# Designing a minibinder against NicR

The target is NicR, a helix-turn-helix transcriptional repressor from Alphaproteobacteria. Its site for the binder spans helices and adjoining loops, with a hydrophobic patch bordered by polar and charged side chains.

Target sequence: MEKTRFAANYRLEDQVGHLLRRANQRHAAIFFEGLDNRQLTPTQFAALIKIGDENEVSQNRLGRLTAMDPATILGVVKRLRARNLVATRPDPHDRRRSLWRLSGDGRRLLEELVPMARRISRDTLAPLARGDRQLFLELLGKLT

Starting minibinder, 93 residues: NEAARIIDELEPKVPSPDGKLIVQIMRIFARRAAKIRSLKELEQAAELLADFVGDLIEDDRKEGAELNEEQVALVRQTIQQLYEYHKEEIESS

Backbone model:
């Protein structure tokens, strides 16, 4: 009795969607281990960085900058606020909007975390030859 | 070694790649939590574990949902069990 492949010359392990998913899982484990005792999740870290970049930013714009839907970004900023890493105030031009900024503690935490985040990126890319890493990031960026 | 037992009970119930990653993260948490002597530090570590695992679950839902709702509930229960175990260890020491 012979098993027939569902589709000739199609393998899940060769597909870009599967490869990206597996690479992200590798990055997540490295990230969790690499941000030892003052940890943020990748989404919290991304939000904190972008709030710092913008100085002060609306919640909706922050979601766009971090590629997070409205429910996700709301949860993220609430967690950051609960840790006193960000502060919020009503938008003076639209009281239904919130504007977010770093607190002093948030800025200090980012200064500690950026070197660690650089190491996490280096470790994530470590299987690639040194000369291939920049090209990989450029090509991956074209897919975003 | 009650933390290991708690995680070992979950592991066969979440055999998918996403489940295995979550189990790996929990084992890292348990190793670190065993060294925590402050309830405040434990709460912070457990909240981070919950946030990190929550992000993984949300990504799973967006990428093809390897974890069903029962498995998600078991994962969340396991986080709570790990927190309560380590909290009791601190309070009784």
């Amino acid at each position: 009795m012979e098993k027939t492949r569902f589709a000739a010359n199609y393998r899940l392990e060769d597909q870009v969607g599967h490869l990206l998913r597996r690479a992200n899982q590798r990055h997540a484990a490295i990230f969790f281990e690499g941000l030892d005792n003052r940890q943020l999740t990748p989404t919290q870290f991304a939000a904190l960085i972008k709030i710092g970049d913008e100085n002060e930013v609306s919640q909706n714009r922050l979601g766009r900058l971090t590629a997070m839907d409205p429910a996700t970004i709301l949860g993220v900023v609430k967690r950051l606020r609960a840790r006193n890493l960000v502060a919020t105030r009503p938008d003076p031009h639209d009281r239904r909007r919130s504007l977010w900024r770093l607190s002093g503690d948030g800025r200090r935490l980012l200064e500690e975390l950026v070197p660690m985040a650089r190491r996490i990126s280096r470790d994530t890319l470590a299987p690639l030859a040194r000369g291939d890493r920049q090209l990989f990031l450029e090509l991956l960026g074209k897919l975003t | 070694n009650e933390a290991a037992r708690i995680i070992d009970e979950l592991e066969p119930k979440v055999p998918s790649p996403d489940g295995k990653l979550i189990v790996q993260i929990m084992r890292i948490f348990a190793r670190r939590a065993a060294k925590i002597r402050s309830l405040k530090e434990l709460e912070q570590a457990a909240e981070l574990l919950a946030d990190f695992v929550g992000d993984l679950i949300e990504d799973d839902r967006k990428e093809g949902a390897e974890l069903n709702e029962e498995q998600v509930a078991l994962v969340r229960q396991t986080i709570q069990q790990l927190y309560e175990y380590h909290k009791e260890e601190i309070e009784s020491s």

All structures and outcomes here come from computation, not from measurement. Edits always refer to the binder, and each mutant is made from, and compared with, the best design so far.

## 1. Phe52Ile/Glu66Asp

What does Phe52Ile/Glu66Asp do to the starting design?

Result: The mutant ranks worse. Binder Phe52, in helix 3, originally rests against target Ala28, Phe31, Phe32, Thr41 and Pro42, while binder loop residue Glu66 forms a salt bridge with target Arg21. Smaller side chains may fall short of these partners, but the mutant cannot be placed reliably.

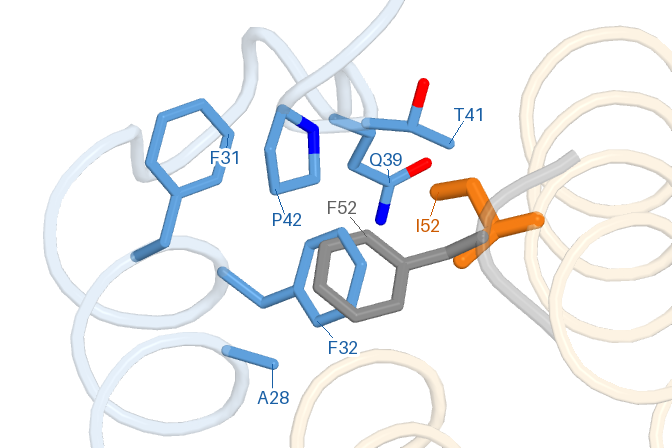
Phe52Ile, with the old side chain gray, the new one orange, and target residues including Phe31, Phe32 and Pro42 blue. Only one of the repeated predictions is pictured each time, with dashes for its possible hydrogen bonds; the description keeps to bonds found in a majority of the models.

## 2. Asp18Leu

Does removing a charge from helix 2 with Asp18Leu matter?

Result: It ranks about the same, and Asp18 stays. Leucine gives up a salt bridge to target Arg21 and a hydrogen bond to target Gln25, which it only grazes. Those bonds appear dispensable.

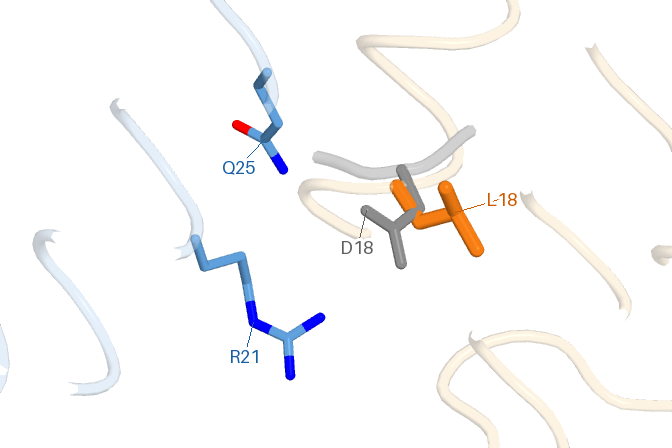
Asp18Leu beside target Arg21 and Gln25.

## 3. Asp55Glu

What happens when Asp55Glu lengthens an acid in helix 3?

Result: Predicted affinity rises, and Glu55 is carried forward. Both acids hydrogen-bond to target Thr41 and Thr43, but glutamate also lies against them, so its extra methylene probably improves the fit.

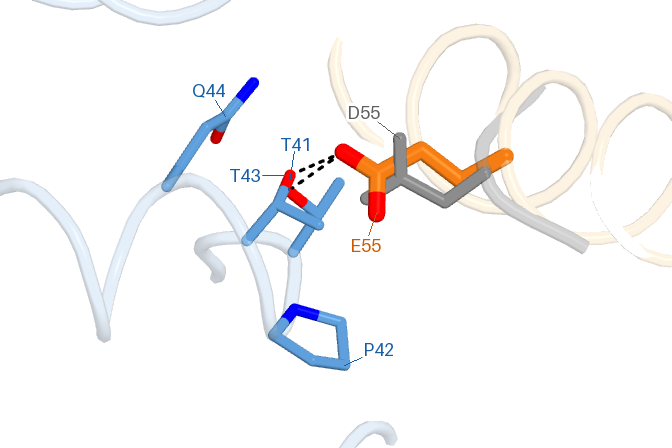
Asp55Glu beside target Thr41 and Thr43.

## 4. Leu48Tyr

How does Leu48Tyr, in helix 3, fare?

Result: It is predicted to bind better and is kept. Leucine touches only target Gln39, whereas tyrosine also reaches target Phe32, Asp36, Leu40 and Thr41 and hydrogen-bonds to the Leu40 backbone. That coverage may outweigh some hydrogen bonds lost elsewhere.

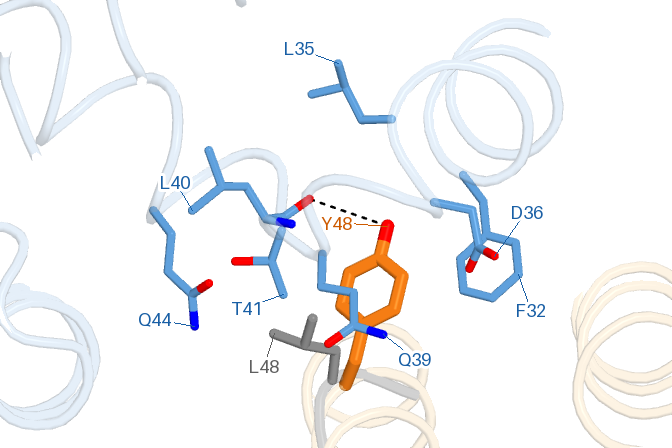
Leu48Tyr among target Phe32, Asp36, Gln39, Leu40 and Thr41.

## 5. Arg32His/Phe52Ile

Where does Arg32His/Phe52Ile rank?

Result: It scores far below the best design so far. In helix 2, binder Arg32 bonds to the target's Glu33 backbone and pairs with its Asp36, while histidine meets target Asn37 and Gln39 instead. Binder Ile52 retains only target Phe32 and Thr41. Either change could be responsible.

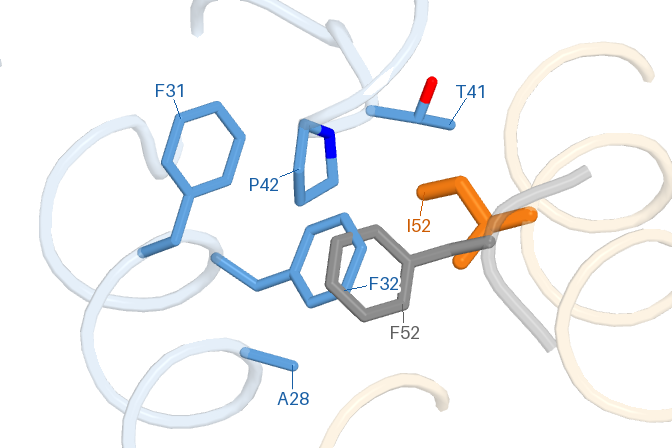
Phe52Ile against target Ala28, Phe31, Phe32, Thr41 and Pro42.

## 6. Phe52Leu/Glu55Lys

Is Phe52Leu/Glu55Lys expected to help or hurt?

Result: The pair is expected to hurt greatly, and no dependable binding arrangement emerges. It removes both the ring on the hydrophobic patch and the acid that accepts hydrogen bonds from target Thr41 and Thr43, so their effects cannot be separated.

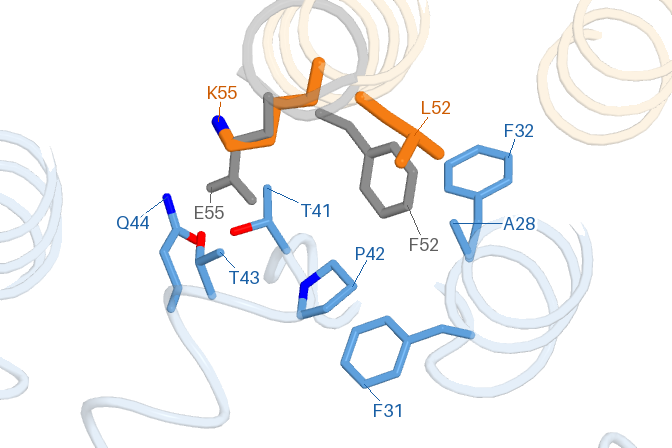
Phe52Leu/Glu55Lys near target Phe31, Phe32, Thr41 and Thr43.

## 7. Phe52Tyr/Glu55Asp

What follows from Phe52Tyr/Glu55Asp?

Result: Predicted affinity falls. Binder Tyr52 keeps most of the ring contacts and hydrogen-bonds to the backbone of target Ala28, but binder Asp55 hardly reaches target Thr41 and Thr43. The shorter acid is the likelier cause, though this pair cannot establish that.

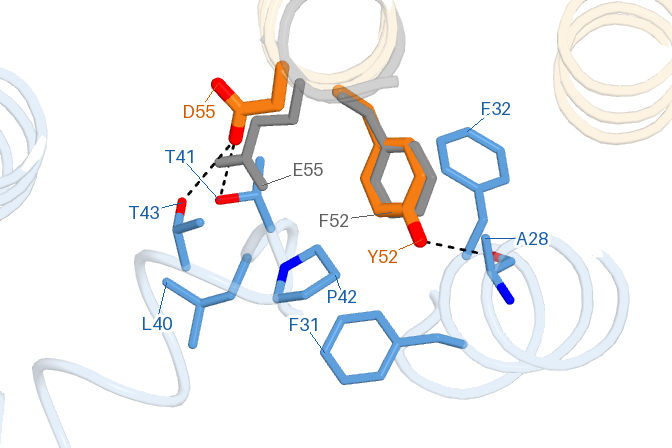
Phe52Tyr/Glu55Asp near target Ala28, Phe32, Thr41 and Thr43.

## 8. Gln44Leu/Leu49Met

How does Gln44Leu/Leu49Met, in helix 3, compare?

Result: It ranks worse. Binder position 44 still skims target Gln39, and binder position 49 still leans on target Phe32, so the contacts do not explain the drop.

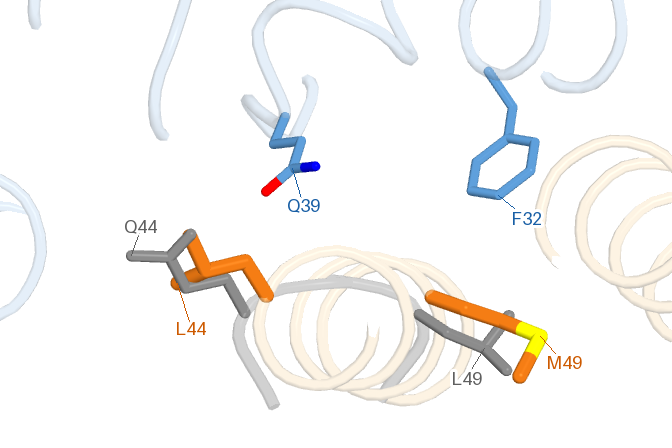
Gln44Leu/Leu49Met beside target Phe32 and Gln39.

## 9. Asp18Gln/Tyr48Arg

What is the effect of Asp18Gln/Tyr48Arg?

Result: The mutant scores above the best design so far, and both edits are kept. Binder Gln18 holds the hydrogen bond to target Gln25 but loses the salt bridge to target Arg21. Binder Arg48 trades tyrosine's broad coverage for target Gln39 and Arg83, despite the latter's like charge. These contacts offer no clear explanation, although binder Arg32 regains hydrogen bonds to the target backbone at Phe32 and Asp36.

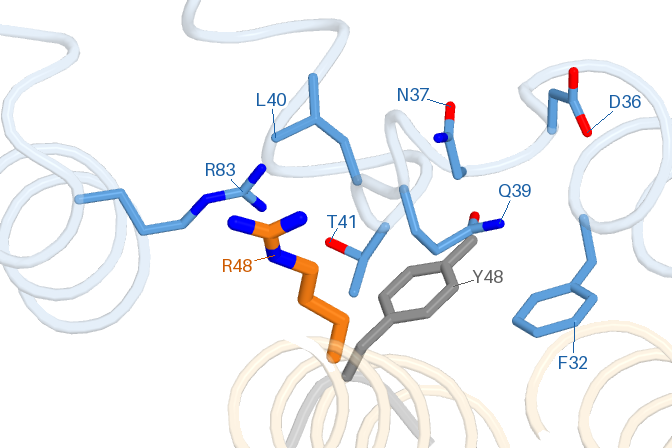
Tyr48Arg among target Asp36, Gln39, Leu40 and Arg83.

## 10. Gln18Thr/Leu21His

Which way does Gln18Thr/Leu21His, in helix 2, move the prediction?

Result: Predicted affinity falls sharply. Binder Thr18 hydrogen-bonds to target Arg21 and Gln25. Binder His21 also bonds to that glutamine but loses leucine's contact with target Ala28 and Ala29. Added polar bonds may be a poor exchange for nonpolar packing, though neither edit is tested alone.

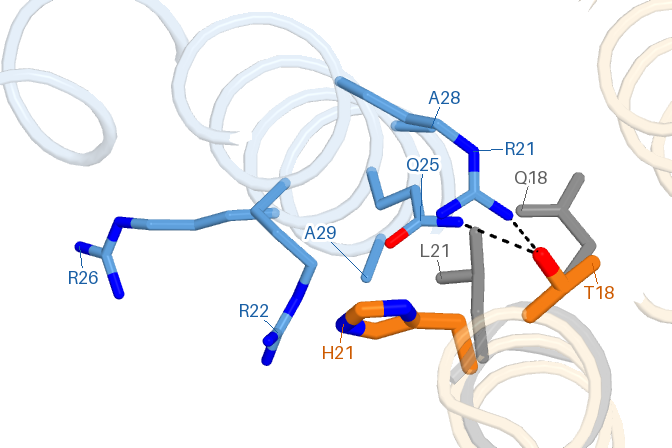
Gln18Thr/Leu21His facing target Arg21, Gln25, Ala28 and Ala29.

## 11. Glu55Ile

What does a nonpolar side chain do in Glu55Ile?

Result: This mutant is predicted to bind far worse. Isoleucine touches target Thr41, but its side chain cannot hydrogen-bond to that residue or to target Thr43, suggesting that these hydroxyls need a polar partner.

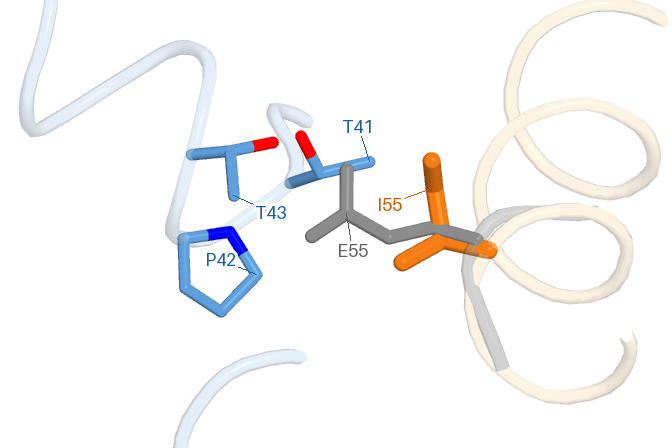
Glu55Ile beside target Thr41, Pro42 and Thr43.

## 12. Asp51Ala/Phe52Ile

How does Asp51Ala/Phe52Ile fare?

Result: It ranks far worse, and its position on the target is uncertain. Alanine removes the helix 3 acid that pairs with target Arg79, and isoleucine removes the neighboring ring, so the acid's own contribution is unresolved.

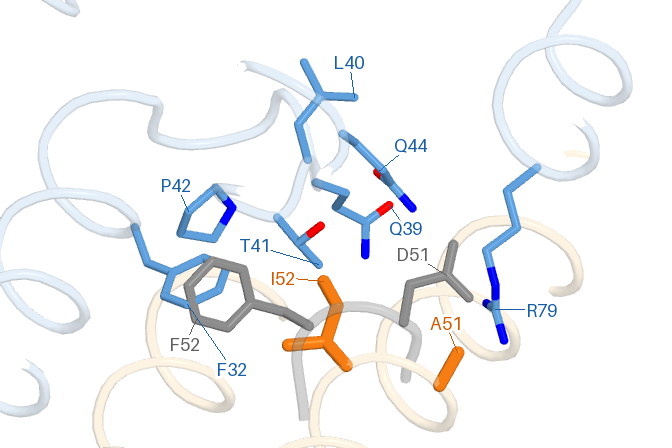
Asp51Ala/Phe52Ile near target Phe32, Thr41 and Arg79.

## 13. Phe29Met/Arg32Gln

What comes of Phe29Met/Arg32Gln in helix 2?

Result: The edits are expected to hurt greatly. Binder Met29 makes fuller contact with target Phe32 than phenylalanine does, but binder Gln32 loses arginine's hydrogen bonds to the target backbone at Phe32, Glu33 and Asp36. Arginine's reach and multiple donors plausibly matter, though methionine may share the blame.

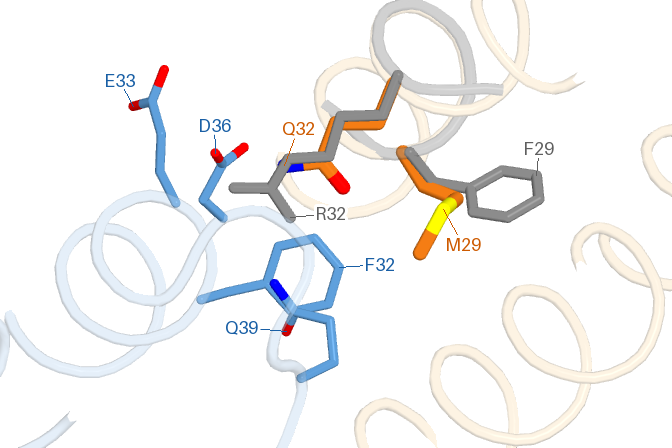
Phe29Met/Arg32Gln beside target Phe32, Glu33, Asp36 and Gln39.

## 14. Ile25Phe

What happens when Ile25Phe adds a ring to helix 2?

Result: The mutant scores far below the best design so far. Isoleucine sits against target Phe32, and phenylalanine adds target Ala28 and Ala29. However, binder Arg32 loses its bond to the target's Phe32 backbone, so the bulk may disturb the surrounding fit.

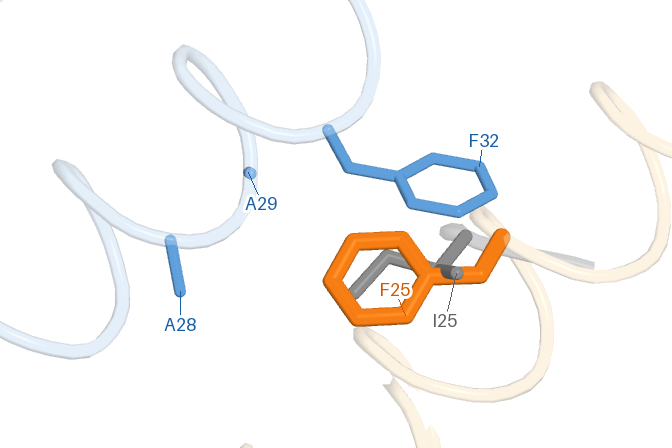
Ile25Phe against target Ala28, Ala29 and Phe32.

## 15. Phe52Leu

Where does Phe52Leu rank on its own?

Result: It ranks far worse, with no trustworthy model of the complex. Leucine is also hydrophobic, so the broad aromatic ring is probably what suits the patch around target Phe31, Phe32 and Pro42.

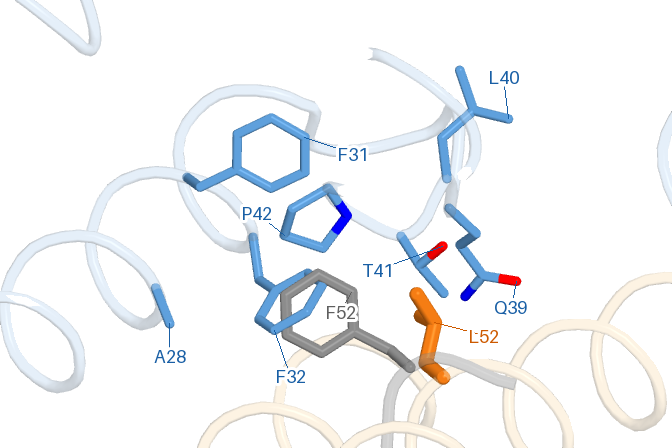
Phe52Leu among target Phe31, Phe32, Thr41 and Pro42.

## 16. Gln24Tyr/Phe52Tyr

Is Gln24Tyr/Phe52Tyr expected to help or hurt?

Result: It is expected to help, and both tyrosines are carried forward. In helix 2, binder Gln24 only brushes target Ala29, whereas tyrosine rests on it and hydrogen-bonds to target Glu33. Binder Tyr52 preserves aromatic packing and adds hydrogen bonds to the target backbone at Ala28 and Phe32. Either edit, or both, may supply the gain.

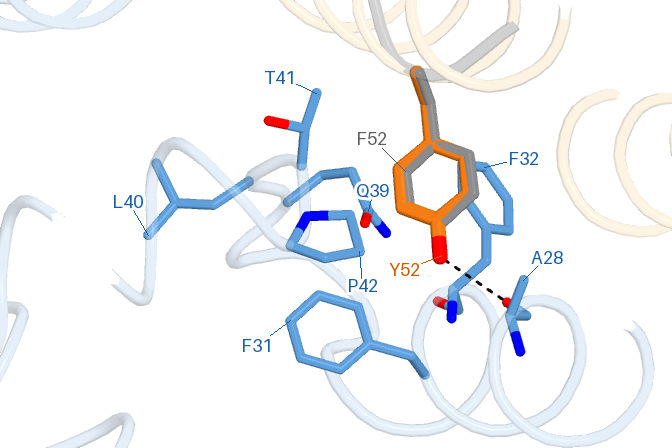
Phe52Tyr among target Ala28, Phe31, Phe32, Leu40 and Pro42.

## 17. Glu55Asp

What does Glu55Asp do by itself?

Result: It is predicted to bind worse, so Glu55 stays. Aspartate still hydrogen-bonds to target Thr41 and Thr43 but loses the packing and backbone bond at Thr43. As in mutant 3, reach seems to matter.

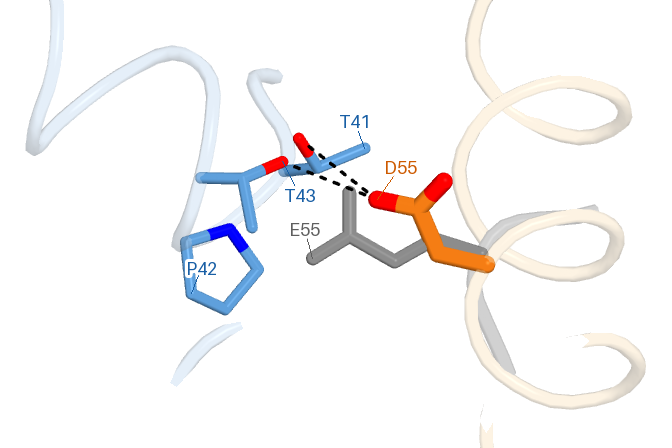
Glu55Asp beside target Thr41, Pro42 and Thr43.

## What NicR wants from a binder

The overall best is mutant 16, which carries Asp18Gln/Gln24Tyr/Leu48Arg/Phe52Tyr/Asp55Glu. It ranks far better than the start, and its interface is predicted with confidence.

Final sequence: NEAARIIDELEPKVPSPQGKLIVYIMRIFARRAAKIRSLKELEQAAERLADYVGELIEDDRKEGAELNEEQVALVRQTIQQLYEYHKEEIESS

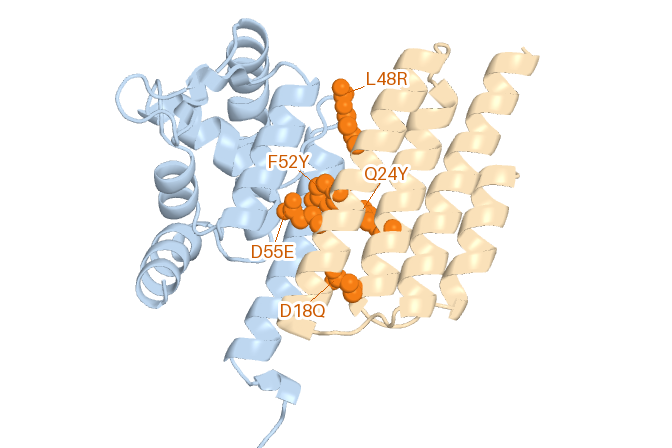
The final complex, with the target pale blue, the binder pale orange, and side chains that differ from the start as orange spheres.

The predictions most clearly favor an aromatic ring at binder position 52, against target Phe31, Phe32 and Pro42, and glutamate at binder position 55, reaching target Thr41 and Thr43. They also prefer isoleucine to a bulkier ring at binder position 25.

Paired edits give less direct support to the binder's nonpolar Leu21, aromatic Tyr24, backbone-bonding Arg32 and acidic Asp51. Binder position 18 appears tolerant, and position 48 accommodates tyrosine or arginine.

The predictions disfavor leucine or isoleucine at binder position 52 and a shorter or nonpolar side chain at 55. They also warn against adding contacts at the cost of existing packing or bonds to the target backbone.